Interviewer: What is the target, and what is its site like?

Designer: It is an (S)-ureidoglycine aminohydrolase cupin domain-containing protein from Actinomycetes. The site lies mostly on strands and mixes acidic and aromatic side chains.

Interviewer: The binder is a nanobody, and both chains are numbered sequentially, with no antibody scheme.

Target: MSELAAGQGVDASDVALQHTAVEDWQRVTGDPTTASAPLGSLGELEIGLWEMSGGTMRDVEADEFFVVLTGAGVIDFDDPGLPPLQIGPGSVVRLADGMHTTWTITDGPLRKLYLT

Starting binder: EVQLVESGGGLVQPGGSLRLSCAASGYRRSFHRMGWYRQAPGKGREFVAAIIGESFKYYADSVKGRFTISRDNSKNTVYLQMNSLRAEDTAVYYCAARENKHSQGWYWGQGTQVTVSS

Computed backbone of the complex, before any changes:
């Protein structure tokens, strides 16, 4: 996967991604798969694409912004002070390093552009 | 460049203990995931343990209750405390790391030999 050089562009929905099964500790229901690919860096930030198939997985998050491009689902947070977050195309979300989350993808696959 | 250097392997009797260390260099940020894999002669590399973020730990069933992973993020170092060692734990143990959760690649160490024998 080539990263974008200055002046180049791509339609994020057209980038082919290779899915693999989530790890055993991540699987909650179904057989979700994930995929990712970097698109480039800006300073110390990596910008890239991530995608999850239908199902439910748990994860440990890094410091990140993302925007949902396609798909829909819910993010639940282990922190009881954070209500579940409904996400779909156009949703912009901030995650902090160390958050424990559970992602349920109801209209899959969900693809996001991330900055981390 | 990122380098992972394992240490702490050796020869130990069954029931004994060893502590492996893996020091990482060449990366300014904390690795999102660090862990240990092992490979016995003539077998594939198998997962042993991982630590994700600061404190979430995950183990292969074959080592649960006997091995403990930990990390010191100020030194970008991961440890594997191996107790109640058995002959089947004999392998080369590799440190592995991913820089962020969206993984495009793994960094691997050179490995350290652990031999459990009378």
């Amino acid at each position: 996967m080539s990263e974008l050089a200055a002046g180049q562009g791509v339609d994020a929905s057209d980038v082919a991604l290779q899915h693999t099964a989530v790890e055993d500790w991540q699987r909650v229901t179904g057989d979700p798969t994930t995929a990712s690919a970097p698109l480039g860096s800006l300073g110390e930030l990596e910008i890239g694409l991530w995608e999850m198939s239908g199902g439910t997985m748990r994860d440990v998050e890094a410091d990140e912004f993302f925007v949902v491009l396609t798909g829909a689902g819910v993010i639940d947070f282990d922190d009881p002070g954070l209500p579940p977050l409904q996400i779909g195309p156009g949703s912009v979300v901030r995650l902090a390093d160390g958050m424990h989350t559970t992602w349920t993808i109801t209209d899959g696959p969900l693809r996001k552009l991330y900055l981390t | 460049e990122v380098q992972l250097v394992e240490s702490g392997g050796g020869l130990v009797q069954p029931g004994g203990s060893l502590r492996l260390s893996c020091a990482a260099s060449g990366y300014r940020r904390s690795f999102h995931r660090m862990g240990w894999y092992r490979q016995a002669p003539g077998k594939g590399r198998e997962f042993v343990a991982a630590i994700i973020g600061e404190s979430f730990k995950y183990y292969a069933d074959s080592v649960k209750g006997r091995f403990t992973i930990s990390r010191d993020n100020s030194k970008n170092t991961v440890y594997l405390q191996m107790n109640s060692l058995r002959a089947e734990d004999t392998a080369v143990y590799y440190c592995a790391a991913r820089e962020n959760k969206h993984s495009q690649g793994w960094y691997w160490g050179q490995g350290t030999q652990v031999t459990v024998s009378s």

Designer: Every structure and binding change here comes from a computer prediction, not a measurement. Each step alters the parent, the best design so far.

Interviewer: Binder Tyr58 rests against target Trp25, while binder His102 contacts target Ser36, Trp50, Glu64 and Tyr114. Do Tyr58→Phe and His102→Tyr affect binding?

Designer: They seem to: predicted binding improves, and both stay. Phe58 still touches Trp25. Tyr102 keeps histidine's partners, reaches target Thr116 and hydrogen-bonds to target Lys112. Its larger ring may fill the site better, though neither swap is tested alone.

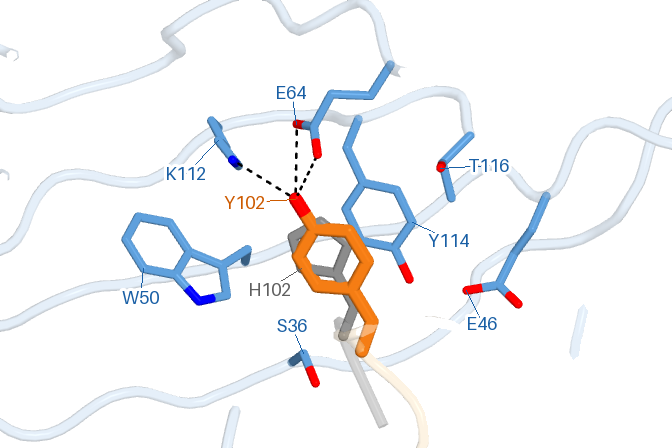
His102→Tyr, with the old side chain gray, the new one orange, and target residues including Trp50, Glu64, Lys112 and Tyr114 blue. These views use one predicted model apiece and draw its polar contacts as dashes; the text goes by what most predictions agree on, which may be fewer bonds.

Interviewer: Binder His32 hydrogen-bonds to target Val60's backbone, and binder Arg98 grazes target Glu23. Do His32→Arg and Arg98→Gln tend to improve or spoil binding?

Designer: They tend to spoil it in the model, so the parent stands. Arg32 pairs with target Asp97 instead, and Gln98 has no lasting partner. The binder shifts, losing interactions with target Glu23, Trp25 and Glu46, which probably outweighs its new salt bridges.

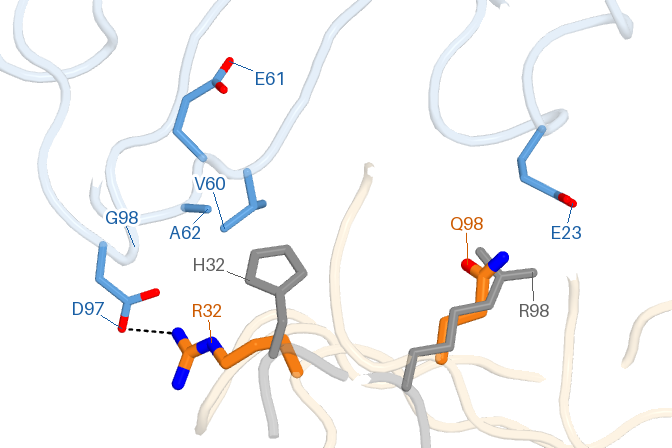
His32→Arg and Arg98→Gln, with target Glu23, Val60 and Asp97.

Interviewer: Besides that backbone bond, His32 touches target Ala62. Gain, loss or no change from His32→Tyr?

Designer: A predicted gain, carried forward. Tyr32 keeps both contacts, so they don't explain it. Binder Lys101 no longer sits near target Lys112, possibly easing repulsion.

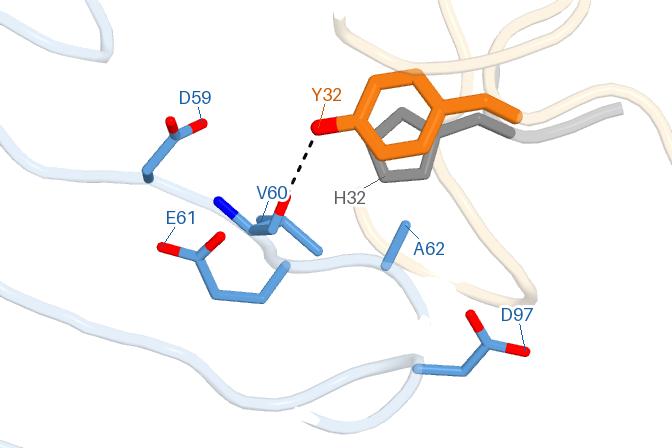
His32→Tyr, with target Val60 and Ala62.

Interviewer: Binder Arg33 forms a salt bridge with target Glu23, and binder Ile52 lies against target Trp25 and Val60. Tell me whether Arg33→Ala with Ile52→Asp affects binding.

Designer: It seems to: modelled binding weakens, and both are dropped. Ala33 touches Trp25, Asp52 leaves that ring and hydrogen-bonds to target His100, and the binder moves. Losing the bridge or placing charge on a greasy patch could each be responsible.

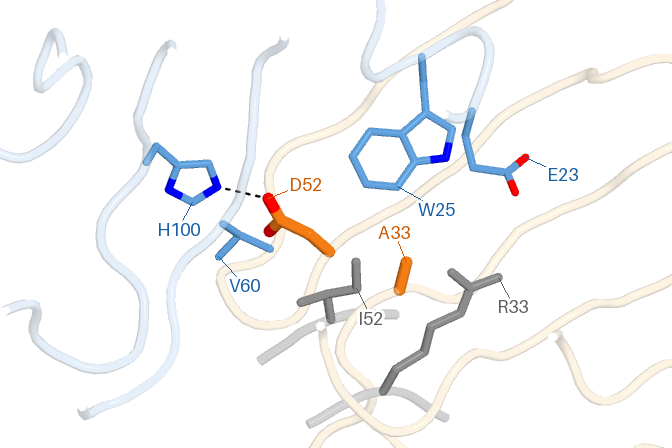
Arg33→Ala and Ile52→Asp, with target Glu23, Trp25, Val60 and His100.

Interviewer: Does Arg33→Gln alone, at that same salt bridge, improve or spoil binding?

Designer: It is predicted to do neither, so the parent keeps arginine. Gln33 hydrogen-bonds to target Glu23, suggesting that a neutral partner suffices.

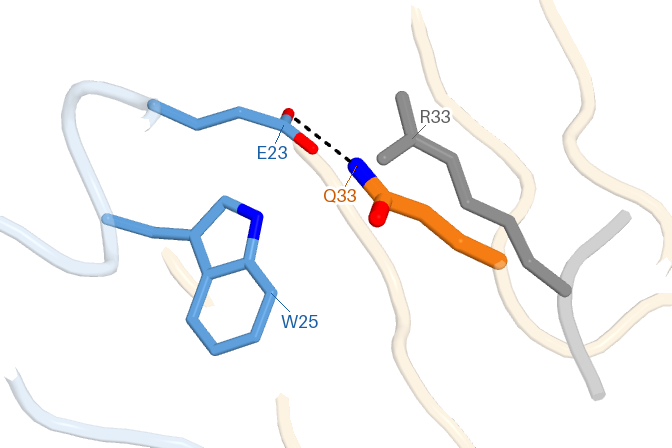
Arg33→Gln, with target Glu23 and Trp25.

Interviewer: Binder Lys101 pairs with target Asp59 and Glu61, and binder Tyr102 nestles against target Trp50 and Tyr114. Gain, loss or no change from Lys101→Tyr with Tyr102→Met?

Designer: A large predicted loss, and neither stays. The model cannot place the binder reliably, so the new contacts are unknown. Removing the charge and the neighbouring ring together may cost this loop its anchor.

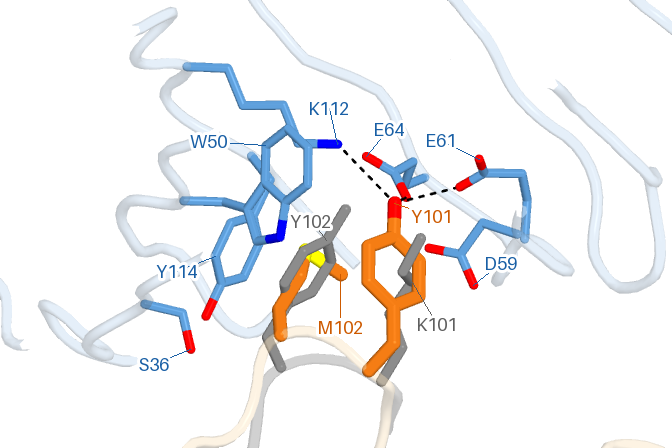
Lys101→Tyr and Tyr102→Met, with target Trp50, Asp59, Glu61 and Tyr114.

Interviewer: Binder Phe56 touches target Trp25, Val60 and His100, and binder Arg33 still pairs with target Glu23. Do Arg33→Gln and Phe56→Ser together affect binding?

Designer: They seem to: computed binding improves, making this the parent. Ser56 touches Val60 and hydrogen-bonds to His100. Binder Gln33 and framework Tyr37 both bond to Glu23, while framework Phe47 meets target Asp24 and Trp25. Since Gln33 alone changes little, serine probably makes the difference, perhaps by letting the framework settle closer.

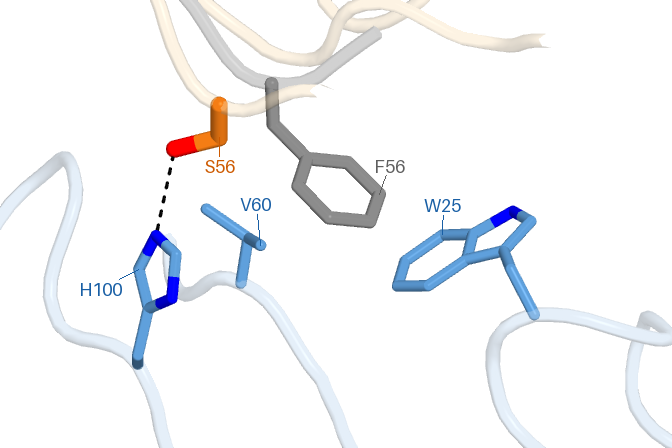
Phe56→Ser, with target Trp25, Val60 and His100.

Interviewer: Binder Ser56 has that bond to target His100, while binder Ser103 has no regular partner. Do Ser56→Lys and Ser103→Asp improve or spoil binding?

Designer: They tend to spoil predicted binding and are discarded. Lys56 touches His100 without the bond, Asp103 finds no steady contact, and binder Gln33 loses its bond to target Glu23. The lost bonds may explain it, but the swaps aren't separated.

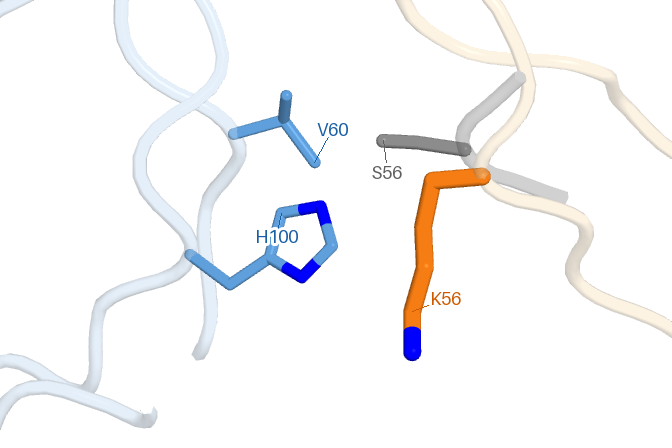
Ser56→Lys, with target Val60 and His100.

Interviewer: Gain, loss or no change from Ser56→Tyr alone, where serine meets target Val60 and His100?

Designer: A large computed loss, so serine stays. Tyr56 touches both and adds target Gly98, but lacks the hydrogen bond. A bulky ring apparently suits this spot poorly, even though it reaches more of the target.

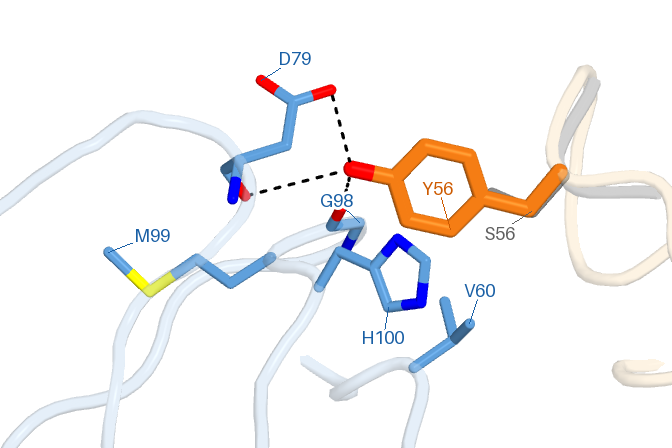
Ser56→Tyr, with target Val60, Gly98 and His100.

Interviewer: Binder Ala50 just brushes target Trp25, and Ser56 bonds to target His100. Tell me whether Ala50→Lys with Ser56→Arg affects binding.

Designer: It seems to: predicted binding weakens greatly, and the parent stands. Arg56 keeps a bond to His100 and Lys50 forms a salt bridge with target Glu23, but binder Gln33 and Tyr37 lose their bonds to that acid. Either long side chain may crowd the interface.

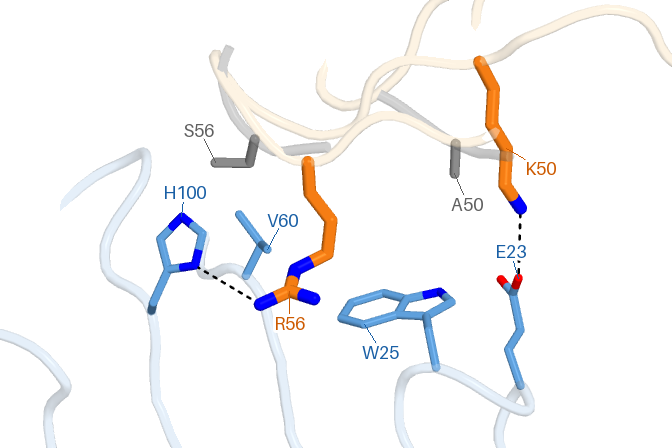
Ala50→Lys and Ser56→Arg, with target Glu23, Trp25 and His100.

Interviewer: Binder Gln33 bonds to target Glu23, and binder Gln104 to target Ser36's backbone. Do Gln33→Leu and Gln104→Leu improve or spoil binding?

Designer: They tend to spoil it in the prediction, so both glutamines remain. Leu33 only skims target Trp25, and Leu104 skims Ser36. Leucine's side chain cannot hydrogen-bond, which likely matters at one or both positions.

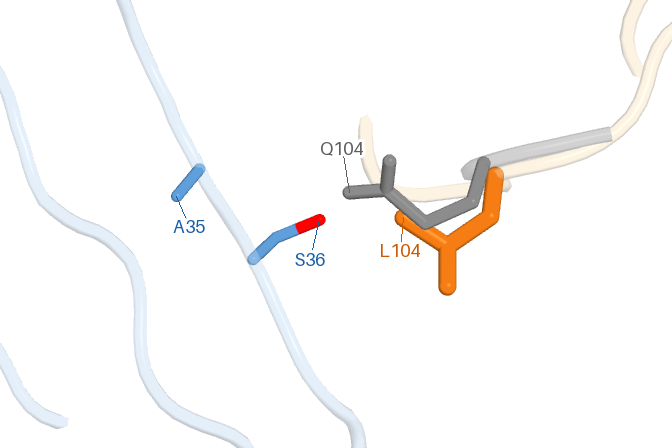
Gln104→Leu, with target Ala35 and Ser36.

Interviewer: Gain, loss or no change from Gln104→Thr alone, at that same backbone bond?

Designer: No clear predicted change, and the parent stays. Thr104 hardly reaches target Ser36, so the bond looks dispensable. That points tentatively to position 33 in the previous step.

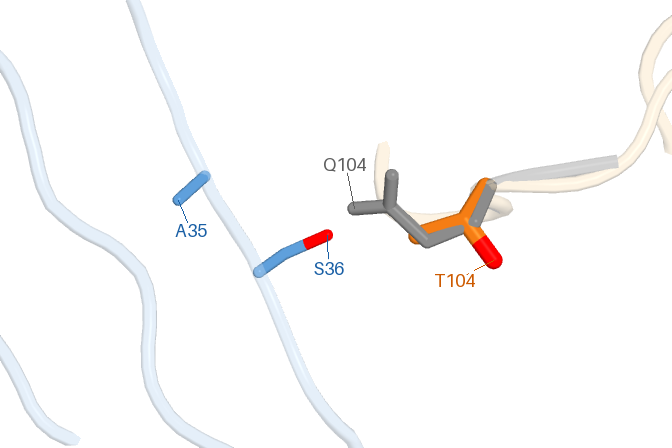
Gln104→Thr, with target Ala35 and Ser36.

Interviewer: Binder Phe58 lies against target Trp25, Arg58 and Val60, and binder Ser56 meets target Val60 and His100. Do Ser56→Glu and Phe58→Tyr affect binding?

Designer: They seem to: modelled binding weakens sharply, and neither is kept. Tyr58 retains the ring's contacts. Glu56 bonds to His100 but leaves Val60, and binder Gln33 loses its bond to target Glu23. This fits a preference for something small at 56, although Tyr58 may contribute.

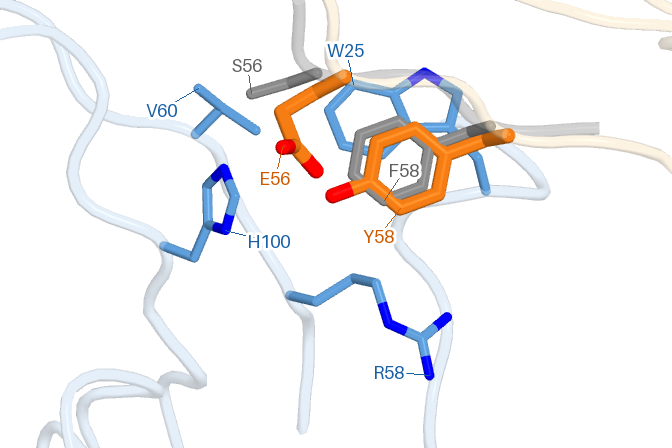
Ser56→Glu and Phe58→Tyr, with target Trp25, Arg58, Val60 and His100.

Interviewer: Binder Phe58 has those same contacts, and binder Lys101 bridges target Asp59 and Glu61. Do Phe58→Ile and Lys101→Glu improve or spoil binding?

Designer: They tend to spoil computed binding, so both are dropped. Ile58 no longer reaches target Arg58, and Glu101 faces target Asp59, Glu61 and Glu64. Repulsion among the acids is a plausible cause, alongside the lost packing.

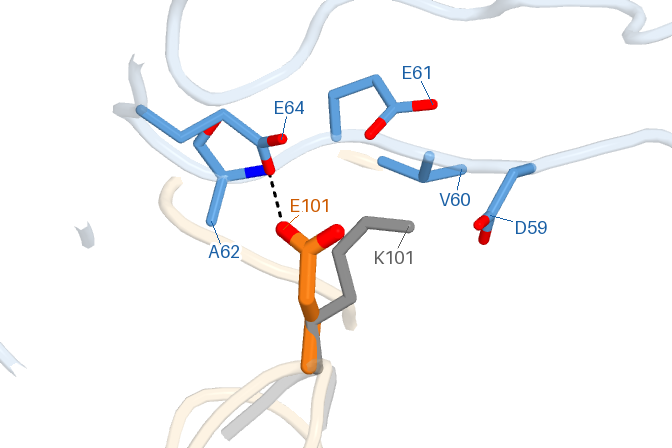
Lys101→Glu, with target Asp59, Glu61 and Glu64.

Interviewer: Binder Tyr32 bonds to target Val60's backbone. Gain, loss or no change from Tyr32→Trp?

Designer: Essentially no change is predicted, so tyrosine stays. Trp32 lies along target Val60, Glu61 and Ala62, and its broader surface may make up for the missing bond.

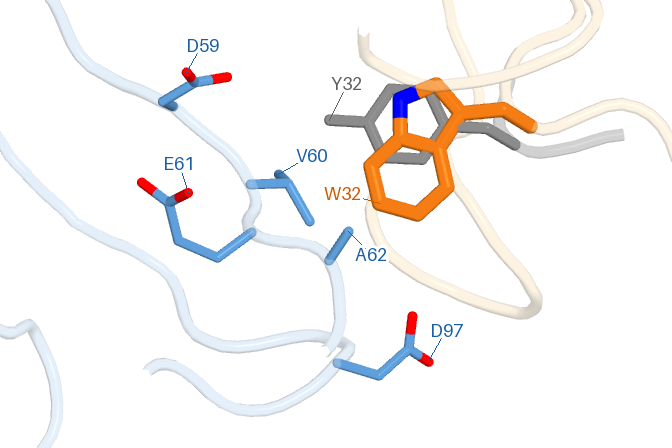
Tyr32→Trp, with target Val60, Glu61 and Ala62.

Interviewer: Binder Ala50 grazes target Trp25, and binder Lys101 pairs with target Asp59 and Glu61. Tell me whether Ala50→Tyr with Lys101→Asn affects binding.

Designer: It seems to: predicted binding falls steeply, and the parent stands. Tyr50 bonds to target Glu23 in place of binder Gln33 and Tyr37, while Asn101 makes only glancing contacts. Crowding at 50, the lost salt bridges, or both could account for it.

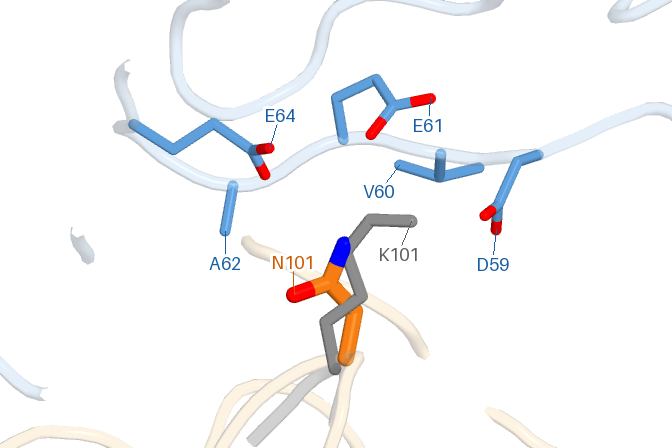
Lys101→Asn, with target Asp59, Glu61 and Glu64.

Interviewer: Which design comes out best overall?

Designer: The one carrying His32→Tyr, Arg33→Gln, Phe56→Ser, Tyr58→Phe and His102→Tyr. It is predicted to bind far better than the start, with a confidently modelled interface.

Final binder: EVQLVESGGGLVQPGGSLRLSCAASGYRRSFYQMGWYRQAPGKGREFVAAIIGESSKFYADSVKGRFTISRDNSKNTVYLQMNSLRAEDTAVYYCAARENKYSQGWYWGQGTQVTVSS

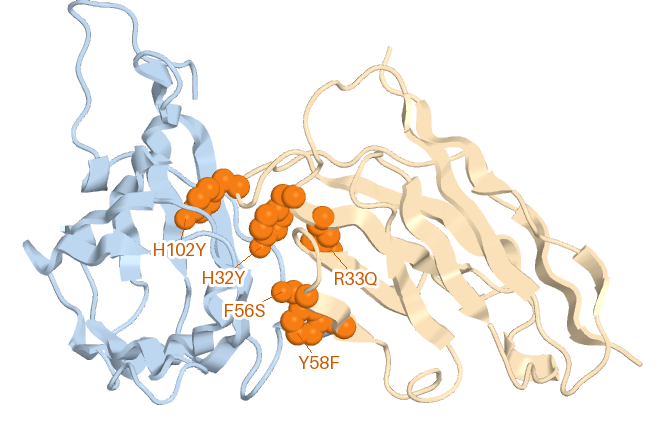
The final complex, with the target pale blue, the binder pale orange and the side chains that differ from the start as orange spheres.

Interviewer: What does this target want from a binder?

Designer: In the binder's third loop, the predictions favor a positive charge at 101 facing target Asp59 and Glu61, and tyrosine at 102, whose ring meets target Trp50 and Tyr114. Over target Trp25 and Val60, they favor the binder's nonpolar Ile52 and Phe58, with a small, polar Ser56 bonding to target His100. Binder position 32 suits tyrosine or tryptophan, and 33 suits a hydrogen-bond donor for target Glu23. Framework Tyr37 and Phe47 add supporting contacts, while 104 tolerates threonine.

The predictions disfavor bulk at 56, and designs with large residues at 50, arginine at 32, nonpolar residues at 33, an acid at 52 or no positive charge at 101. Only the warning at 56 has support from a single swap, so the others are less certain.